Interviewer: The target is an oxidoreductase from Actinomycetes, or possibly one domain of it: MAAVGPHAPATTIDATAGAVLRHAARRFATGVTVVAVHDGVDSHALTANSFVTLSLRPPLIGIAVRPDGRMRAAVDHCATFGVSVLSSVQQDYARHFAGWDRSGHPVGLVLSAVGPGRAVPLVPGCVAHFICELRTVHPVGDHDLIVAEVTSCEVSDQARSPLIFLDGVFHDDVPEP

The starting minibinder is: MIVEGENVKELVEKGYEAFMKLKPGEQVDVIVLRKDAMEVAYQLHKLLSKENVEIIIMAEDGEKYVVLLRKKPR

Predicted starting complex, target first:
Amino acid sequence: MAAVGPHAPATTIDATAGAVLRHAARRFATGVTVVAVHDGVDSHALTANSFVTLSLRPPLIGIAVRPDGRMRAAVDHCATFGVSVLSSVQQDYARHFAGWDRSGHPVGLVLSAVGPGRAVPLVPGCVAHFICELRTVHPVGDHDLIVAEVTSCEVSDQARSPLIFLDGVFHDDVPEP
Amino acid sequence: MIVEGENVKELVEKGYEAFMKLKPGEQVDVIVLRKDAMEVAYQLHKLLSKENVEIIIMAEDGEKYVVLLRKKPR
Repeated sequence: MAAVGPHAPATTIDATAGAVLRHAARRFATGVTVVAVHDGVDSHALTANSFVTLSLRPPLIGIAVRPDGRMRAAVDHCATFGVSVLSSVQQDYARHFAGWDRSGHPVGLVLSAVGPGRAVPLVPGCVAHFICELRTVHPVGDHDLIVAEVTSCEVSDQARSPLIFLDGVFHDDVPEP
Repeated sequence: MIVEGENVKELVEKGYEAFMKLKPGEQVDVIVLRKDAMEVAYQLHKLLSKENVEIIIMAEDGEKYVVLLRKKPR
């Protein structure tokens, strides 16, 4: 007798806790990234504000993403991916890859070659970008934490202000350095 | 086709002009310094926003990079 029953109704506790957590978490200002992978045919990208530096030696970063997206699935087969830190003038990229823009206005990525027949997509004109190699993936509740080693990173030599996410809104008025 | 120049502005201008002469399936290689590669790619991305282009940044030799502009076949 070890039958695992159906899920208990979660509407009162999980929904309430999740909404409160999201509201509170949005008071923590973050940058905004686009995480992208090229599977040899198409690019798959998503907007994320969960980017975190985990280690300098070795150089590791983490990103929490939903397990059921095309970008997440592509990483299982294409372990190299790009992370682009968006600038204050790139809200259209942020909205597009978050699925918030229904206008159909195209945004484009450029590719960075990382080996024979291999490339990663990057947002052109971003503040900084990282080329990453997958190390591990950890299921964490309703997300997967992707842990990756940074094999290359560059900061734009143009003075660009980052895009900020705060209170569920993108802010583009951060002073340039 | 290969494009060379002394600065970002010249490279973008020549890269644009060369790309507009391409037939589908052809490409332009814009030779750049590493530090300029993303900026050249960015400016060309903006200028070619209505074109059927693929832009690829490639490390070459030492500090040389290539911004490759490929006119996609239909």

Designer: Every structure and binding outcome here comes from computation rather than experiment.

Interviewer: The first round is Ile57Met, in the binder's second strand. Ile57 makes backbone hydrogen bonds with the target's Leu111 and Ala113. Can this be regarded as beneficial?

Designer: Yes, it is predicted to be, and it becomes the running best. Met57 keeps those bonds and also packs against the target's Ser112, probably because its longer, unbranched side chain reaches further.

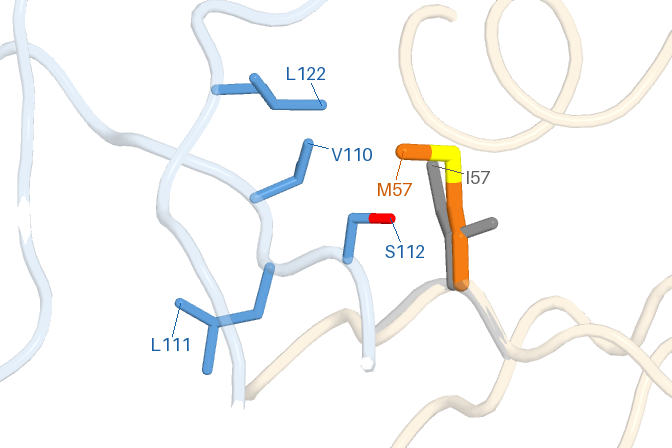
Ile57Met near the target's Val110, Leu111, Ser112 and Leu122, with the old side chain gray, the new one orange and target residues blue. Dashes in these pictures mark polar contacts in a single prediction; a bond that most other predictions lack is treated as absent in the text.

Interviewer: Next, Ile56Leu with Met57Ile. Ile56 rests on the target's Leu111, and Met57 has the contacts just described. What do you predict for complex formation?

Designer: It is predicted to be disfavoured. Leu56 adds contacts with Ser112 and Ala113, but position 57 loses Ser112. Undoing the previous replacement plausibly accounts for some of the drop.

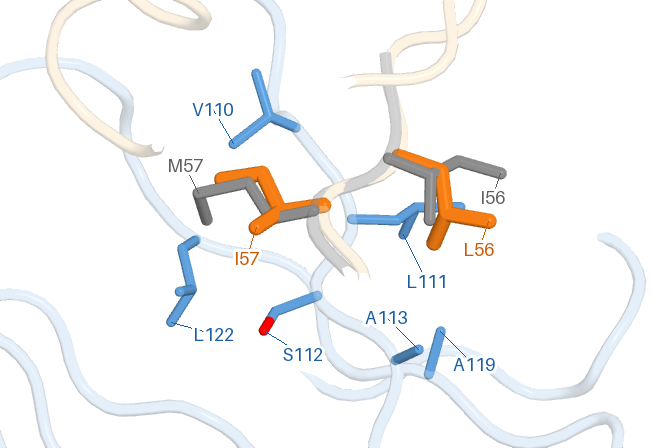
Met57Ile and Ile56Leu beside the target's Leu111, Ser112 and Ala113.

Interviewer: Would Arg34Lys with Ile56Met change binding from the running best? Arg34, in the second helix, forms a salt bridge with the target's Glu154, and Ile56 touches Leu111.

Designer: Yes, the modelled binding is much weaker. Met56 reaches Ala113 as well as Leu111, but Lys34 only grazes Glu154, and Met57 loses Ser112. The shorter lysine may bridge poorly, though the replacements aren't separated here.

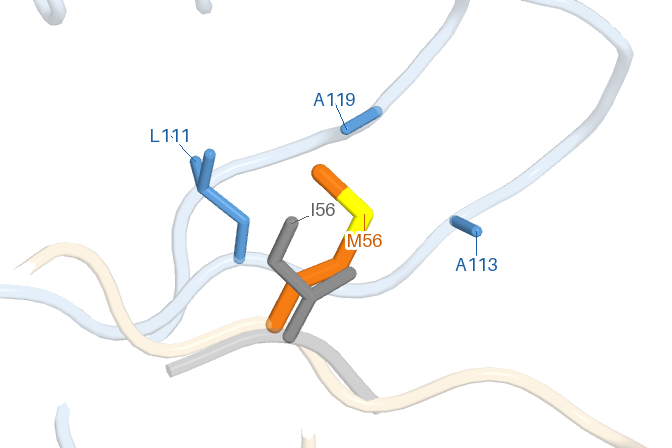
Ile56Met with the target's Leu111, Ala113 and Ala119.

Interviewer: Summarise the consequence of Ile56Met with Met58Phe. These strand neighbours currently touch the target's Leu111 and Ala113, respectively.

Designer: Greatly reduced predicted binding. The binder has no reliable placement on the target, so there are no contacts to explain why.

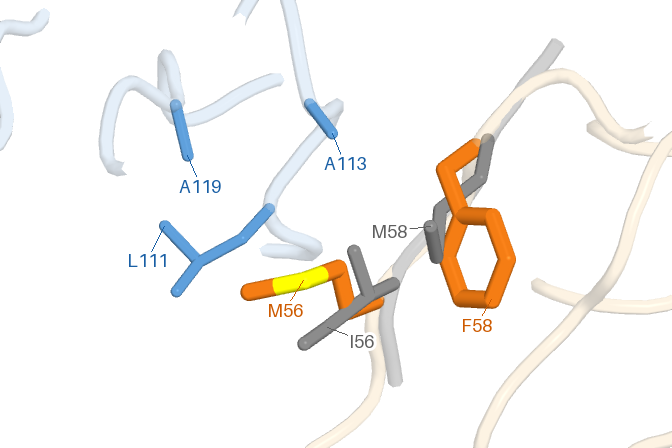
Ile56Met and Met58Phe with the target's Leu111, Ala113 and Ala119.

Interviewer: Take that pair plus His45Asn. His45, in the second helix, hydrogen-bonds to the target's Tyr93 and lies against Gly108 and Pro124. If I keep only improvements, does this qualify?

Designer: It doesn't; predicted binding falls sharply. Asn45 retains Tyr93 and Pro124 but loses Gly108, and Phe58 hardly meets Ala113. The binder's Tyr42 loses the target's Arg160, while Met57 trades Ser112 for Val110. The interface seems to shift, with no single replacement clearly responsible.

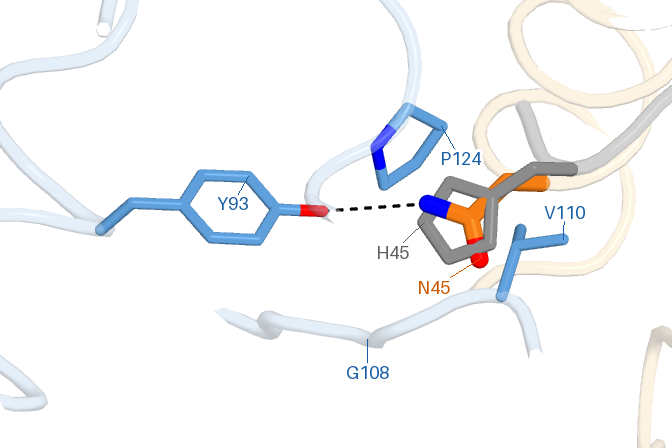
His45Asn among the target's Tyr93, Gly108, Val110 and Pro124.

Interviewer: Is Leu33Arg with Val67Arg beneficial? Leu33 is in a binder loop and Val67 in the third strand, neither in steady contact with the target.

Designer: Yes, the prediction improves, and both join Met57 in the running best. Neither arginine touches the target steadily, so contacts don't explain it. Swapping hydrophobic side chains for charged ones might affect the binder's fold or overall charge.

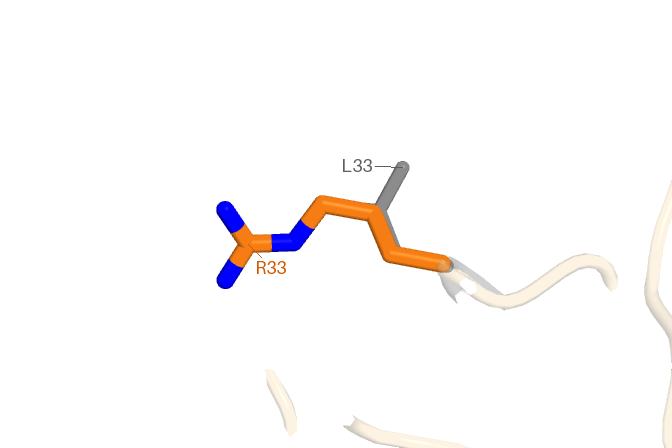
Leu33Arg, with no target residue close enough to draw.

Interviewer: Predict the outcome of Ile55Gly. This strand residue packs against the target's Val110 and hydrogen-bonds to Leu111, backbone to backbone.

Designer: Complex formation is predicted to be strongly disfavoured. The backbone bond survives, but the Val110 packing disappears. Glycine removes a hydrophobic side chain and probably loosens the strand too.

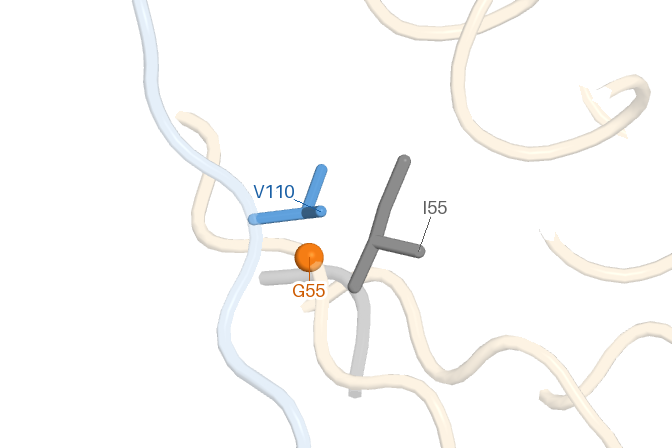
Ile55Gly beside the target's Val110.

Interviewer: Would His45Asn with Pro73Lys bind any differently? His45 now touches the target's Gly108 and Pro124, while Pro73, in the binder's tail, has no steady partner.

Designer: Yes, more weakly, by prediction. Asn45 adds Val110 and a hydrogen bond to Tyr93, and Lys73 finds no partner. Elsewhere, the binder's Glu39 and Met58 lose the target's Gln158 and Ala113, which may outweigh the local gains.

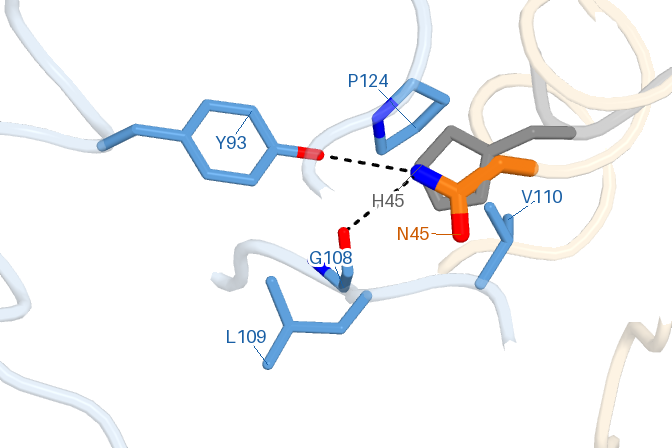
His45Asn near the target's Tyr93, Gly108, Val110 and Pro124.

Interviewer: What is the consequence of Met38Gln with Ile55Ser? Met38, in the second helix, lies on the target's Leu122 and Pro124. Ile55 meets Val110 and the Leu111 backbone.

Designer: Much reduced predicted binding, with no dependable pose. Both replacements put polar groups where hydrophobic packing was, a likely cause, though I can't apportion it.

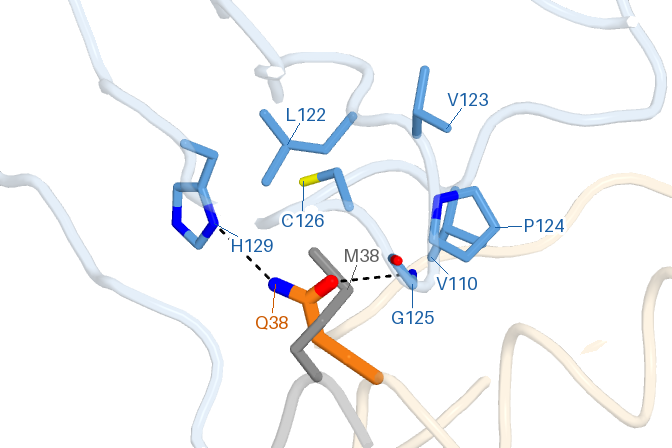
Met38Gln with target residues including Val110, Leu122 and Pro124.

Interviewer: Does Arg34Lys with Ile56Gln and Lys64Arg qualify as an improvement? Arg34 now only brushes the target's Ser152 and Glu154, Ile56 touches Leu111, and Lys64, in the third strand, has no steady contact.

Designer: It doesn't; computed binding drops a long way. Lys34 skims Glu154, Gln56 still meets Leu111, and Arg64 gains no partner. Such small contact changes don't explain the loss. Both variants with Lys34 fare badly, but it is never tried alone.

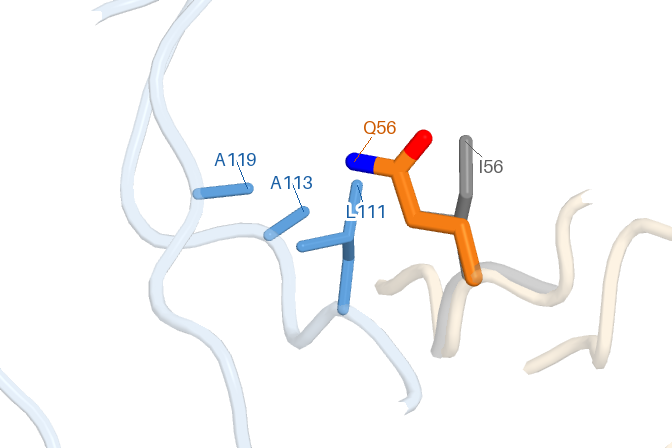
Ile56Gln with the target's Leu111, Ala113 and Ala119.

Interviewer: Can Glu54Leu be regarded as beneficial? Glu54, in the second strand, rests against the target's Leu111.

Designer: No, it is predicted to be inconsequential. Leu54 makes the same contact. Glutamate's carbon chain may already supply what packing is available there.

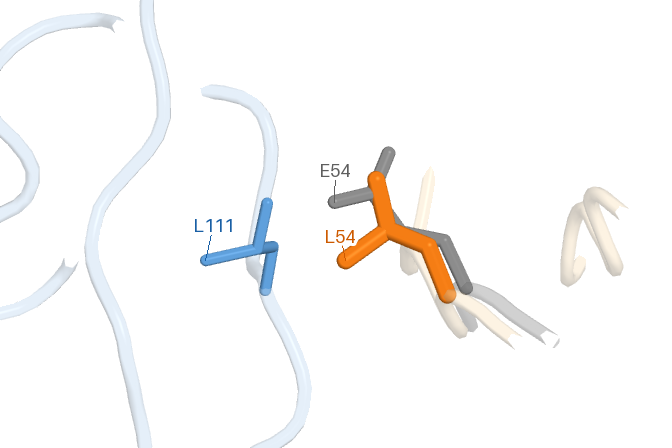
Glu54Leu beside the target's Leu111.

Interviewer: Predict the outcome of Glu6Lys, His45Asn and Ile56Met together. Glu6 is in a loop without steady target contact, His45 touches Gly108 and Pro124, and Ile56 touches Leu111.

Designer: Complex formation is predicted to be essentially unaffected. Lys6 makes no steady contact, Asn45 exchanges Gly108 for Val110, and Met56 adds Ala113. These appear to be roughly equivalent ways of covering the surface.

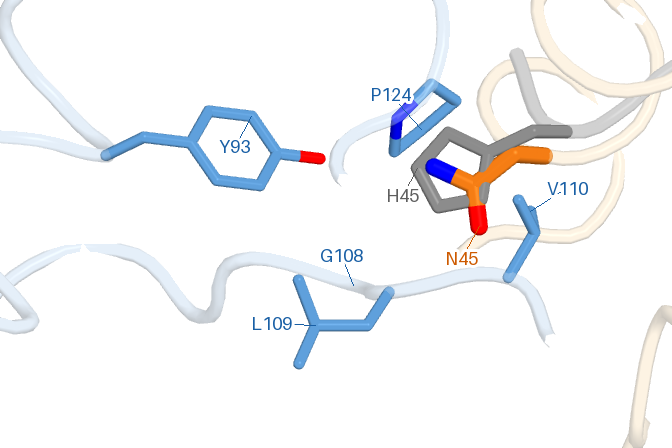
His45Asn near the target's Gly108, Val110 and Pro124.

Interviewer: Would Ile56Met alone, again replacing the isoleucine on the target's Leu111, bind differently from the running best?

Designer: No, essentially no differently in the model. Met56 keeps Leu111 and extends to Ala113, so an extra contact need not bring a gain.

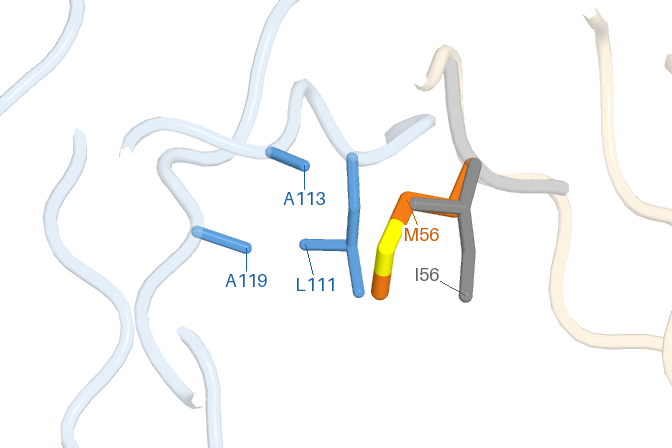
Ile56Met near the target's Leu111, Ala113 and Ala119.

Interviewer: And the consequence of Glu6Lys with Ile56Met? As before, Glu6 has no steady partner and Ile56 lies on Leu111.

Designer: Unaltered predicted binding. Met56 again touches Leu111 and Ala113, and Lys6 stays out of the interface. Compared with the previous round, reversing this charge seems to matter little.

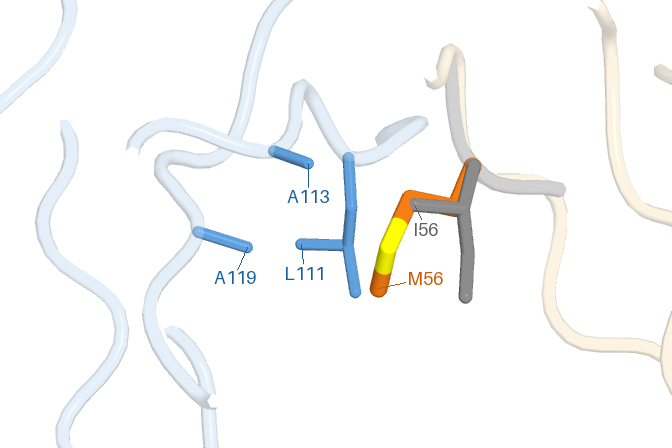
Ile56Met alongside the target's Leu111, Ala113 and Ala119.

Interviewer: Does His45Asn with Ile56Met and Met58Phe qualify, now on the design carrying Arg33 and Arg67? His45 touches the target's Gly108 and Pro124, Ile56 touches Leu111, and Met58 touches Ala113.

Designer: It qualifies; predicted binding goes up, and all three enter the running best. Asn45 and Met56 keep their predecessors' partners, Phe58 barely reaches Ala113, and Met57 loses Ser112, so contacts don't account for the gain. The same trio does badly without the two arginines, which suggests its effect depends on the rest of the binder.

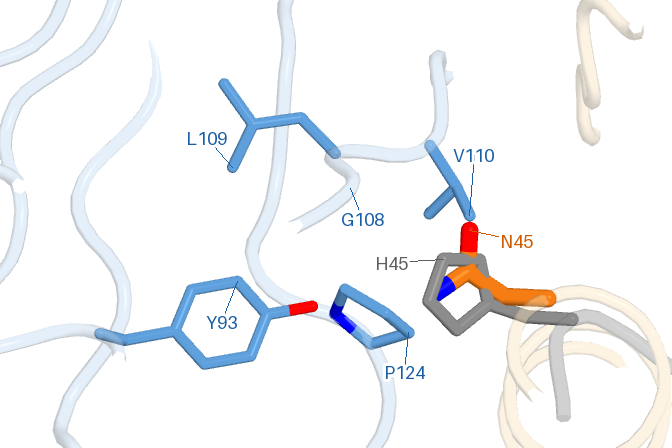
His45Asn with the target's Tyr93, Gly108, Val110 and Pro124.

Interviewer: Is Glu54Lys beneficial? Glu54 still leans on the target's Leu111.

Designer: No, it is predicted to be detrimental. Lys54 keeps that contact, and Met57 even regains Ser112. Since neutral leucine is tolerated here on an earlier design, the positive charge may be the trouble, though no contact shows a repulsion.

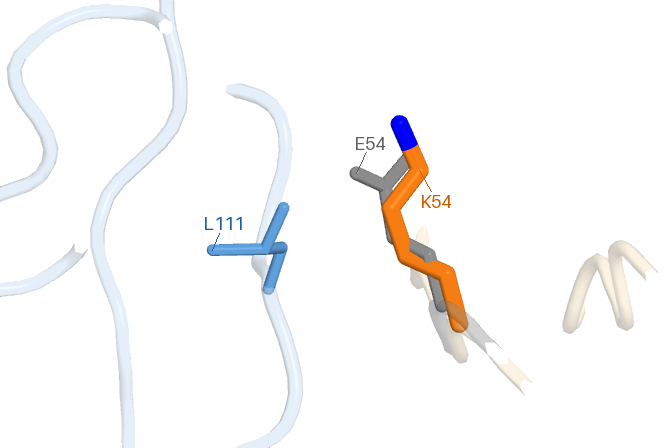
Glu54Lys beside the target's Leu111.

Interviewer: What do you predict for Tyr42Phe with Met57Val? Tyr42, in the second helix, covers the target's Pro124 and Gly125. Met57 makes its backbone bonds to Leu111 and Ala113.

Designer: Complex formation is predicted to be heavily disfavoured. Both positions keep those contacts, but the binder's Met38 loses Pro124 and its Ala41 meets Val110, hinting that the helix shifts. Either the missing hydroxyl or the short, branched valine could contribute.

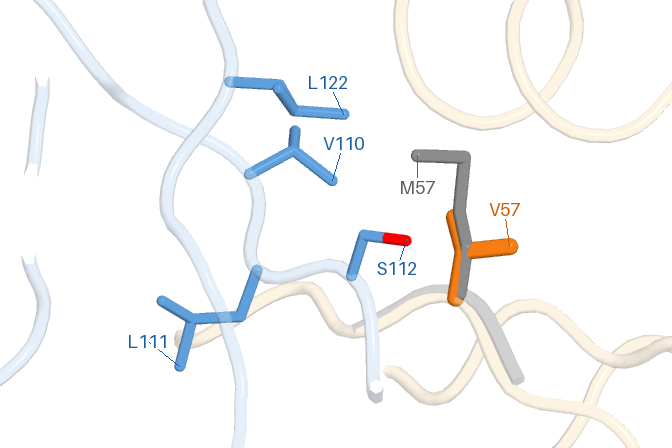
Met57Val near the target's Val110, Leu111, Ser112 and Leu122.

Interviewer: Would Met38Glu with Met57Ile bind differently? Met38 sits on the target's Leu122 and Pro124, and Met57 pairs with the Leu111 and Ala113 backbone.

Designer: Yes, far more weakly, as modelled. Glu38 loses the hydrophobic packing and lies near the target's Glu154, a probable repulsion, while the binder's Glu39 loses Gln158. Ile57 keeps the backbone bonds and adds Val110, and Asn45 gains a hydrogen bond to the Gly108 backbone, apparently without compensating.

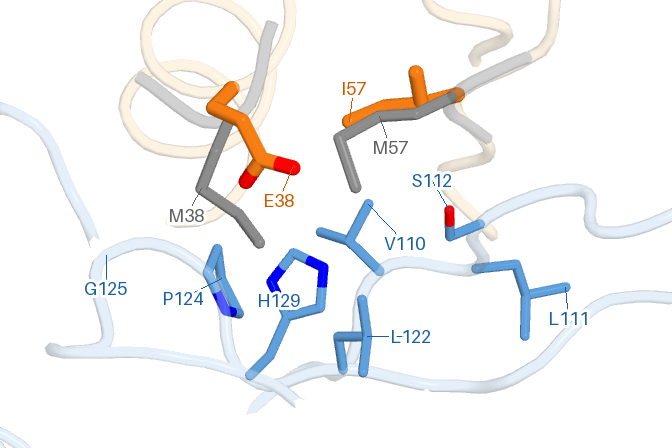
Met57Ile and Met38Glu with target residues including Val110, Leu111, Leu122 and Pro124.

Interviewer: Which design is best overall?

Designer: The one carrying Leu33Arg, His45Asn, Ile56Met, Ile57Met, Met58Phe and Val67Arg. It has a confidently modelled interface and is predicted to bind far better than the start. Its sequence is: MIVEGENVKELVEKGYEAFMKLKPGEQVDVIVRRKDAMEVAYQLNKLLSKENVEIMMFAEDGEKYVRLLRKKPR

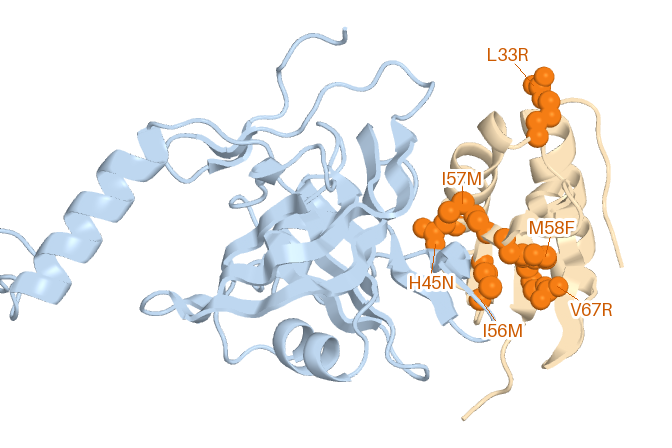
The whole final complex, with the target pale blue, the binder pale orange and side chains that differ from the start as orange spheres.

Interviewer: What does this target want from a binder?

Designer: The predictions favour a strand that pairs with the target's Leu111 and Ala113 backbone through binder positions 55 and 57. They favour hydrophobic isoleucine at 55, against Val110, and methionine over the branched isoleucine or valine at 57. Position 56 accepts isoleucine or methionine, and 54 accepts glutamate or leucine.

Alongside, they favour a helix with hydrophobic Met38 on the target's Leu122 and Pro124, aromatic Tyr42 over Pro124 and Gly125, and histidine or asparagine at 45. The binder's Glu39 and Arg74 form salt bridges with the target's Arg160 and Asp42, though neither is varied. Arg33 and Arg67 help as a pair without steady contact, and the Asn45, Met56 and Phe58 trio helps only on the design that has them.

The clearest things to avoid are glycine at 55 and lysine at 54. Polar or acidic residues at 38, serine at 55, lysine at 34 and phenylalanine at 42 also look unfavourable, but only on evidence from combined replacements.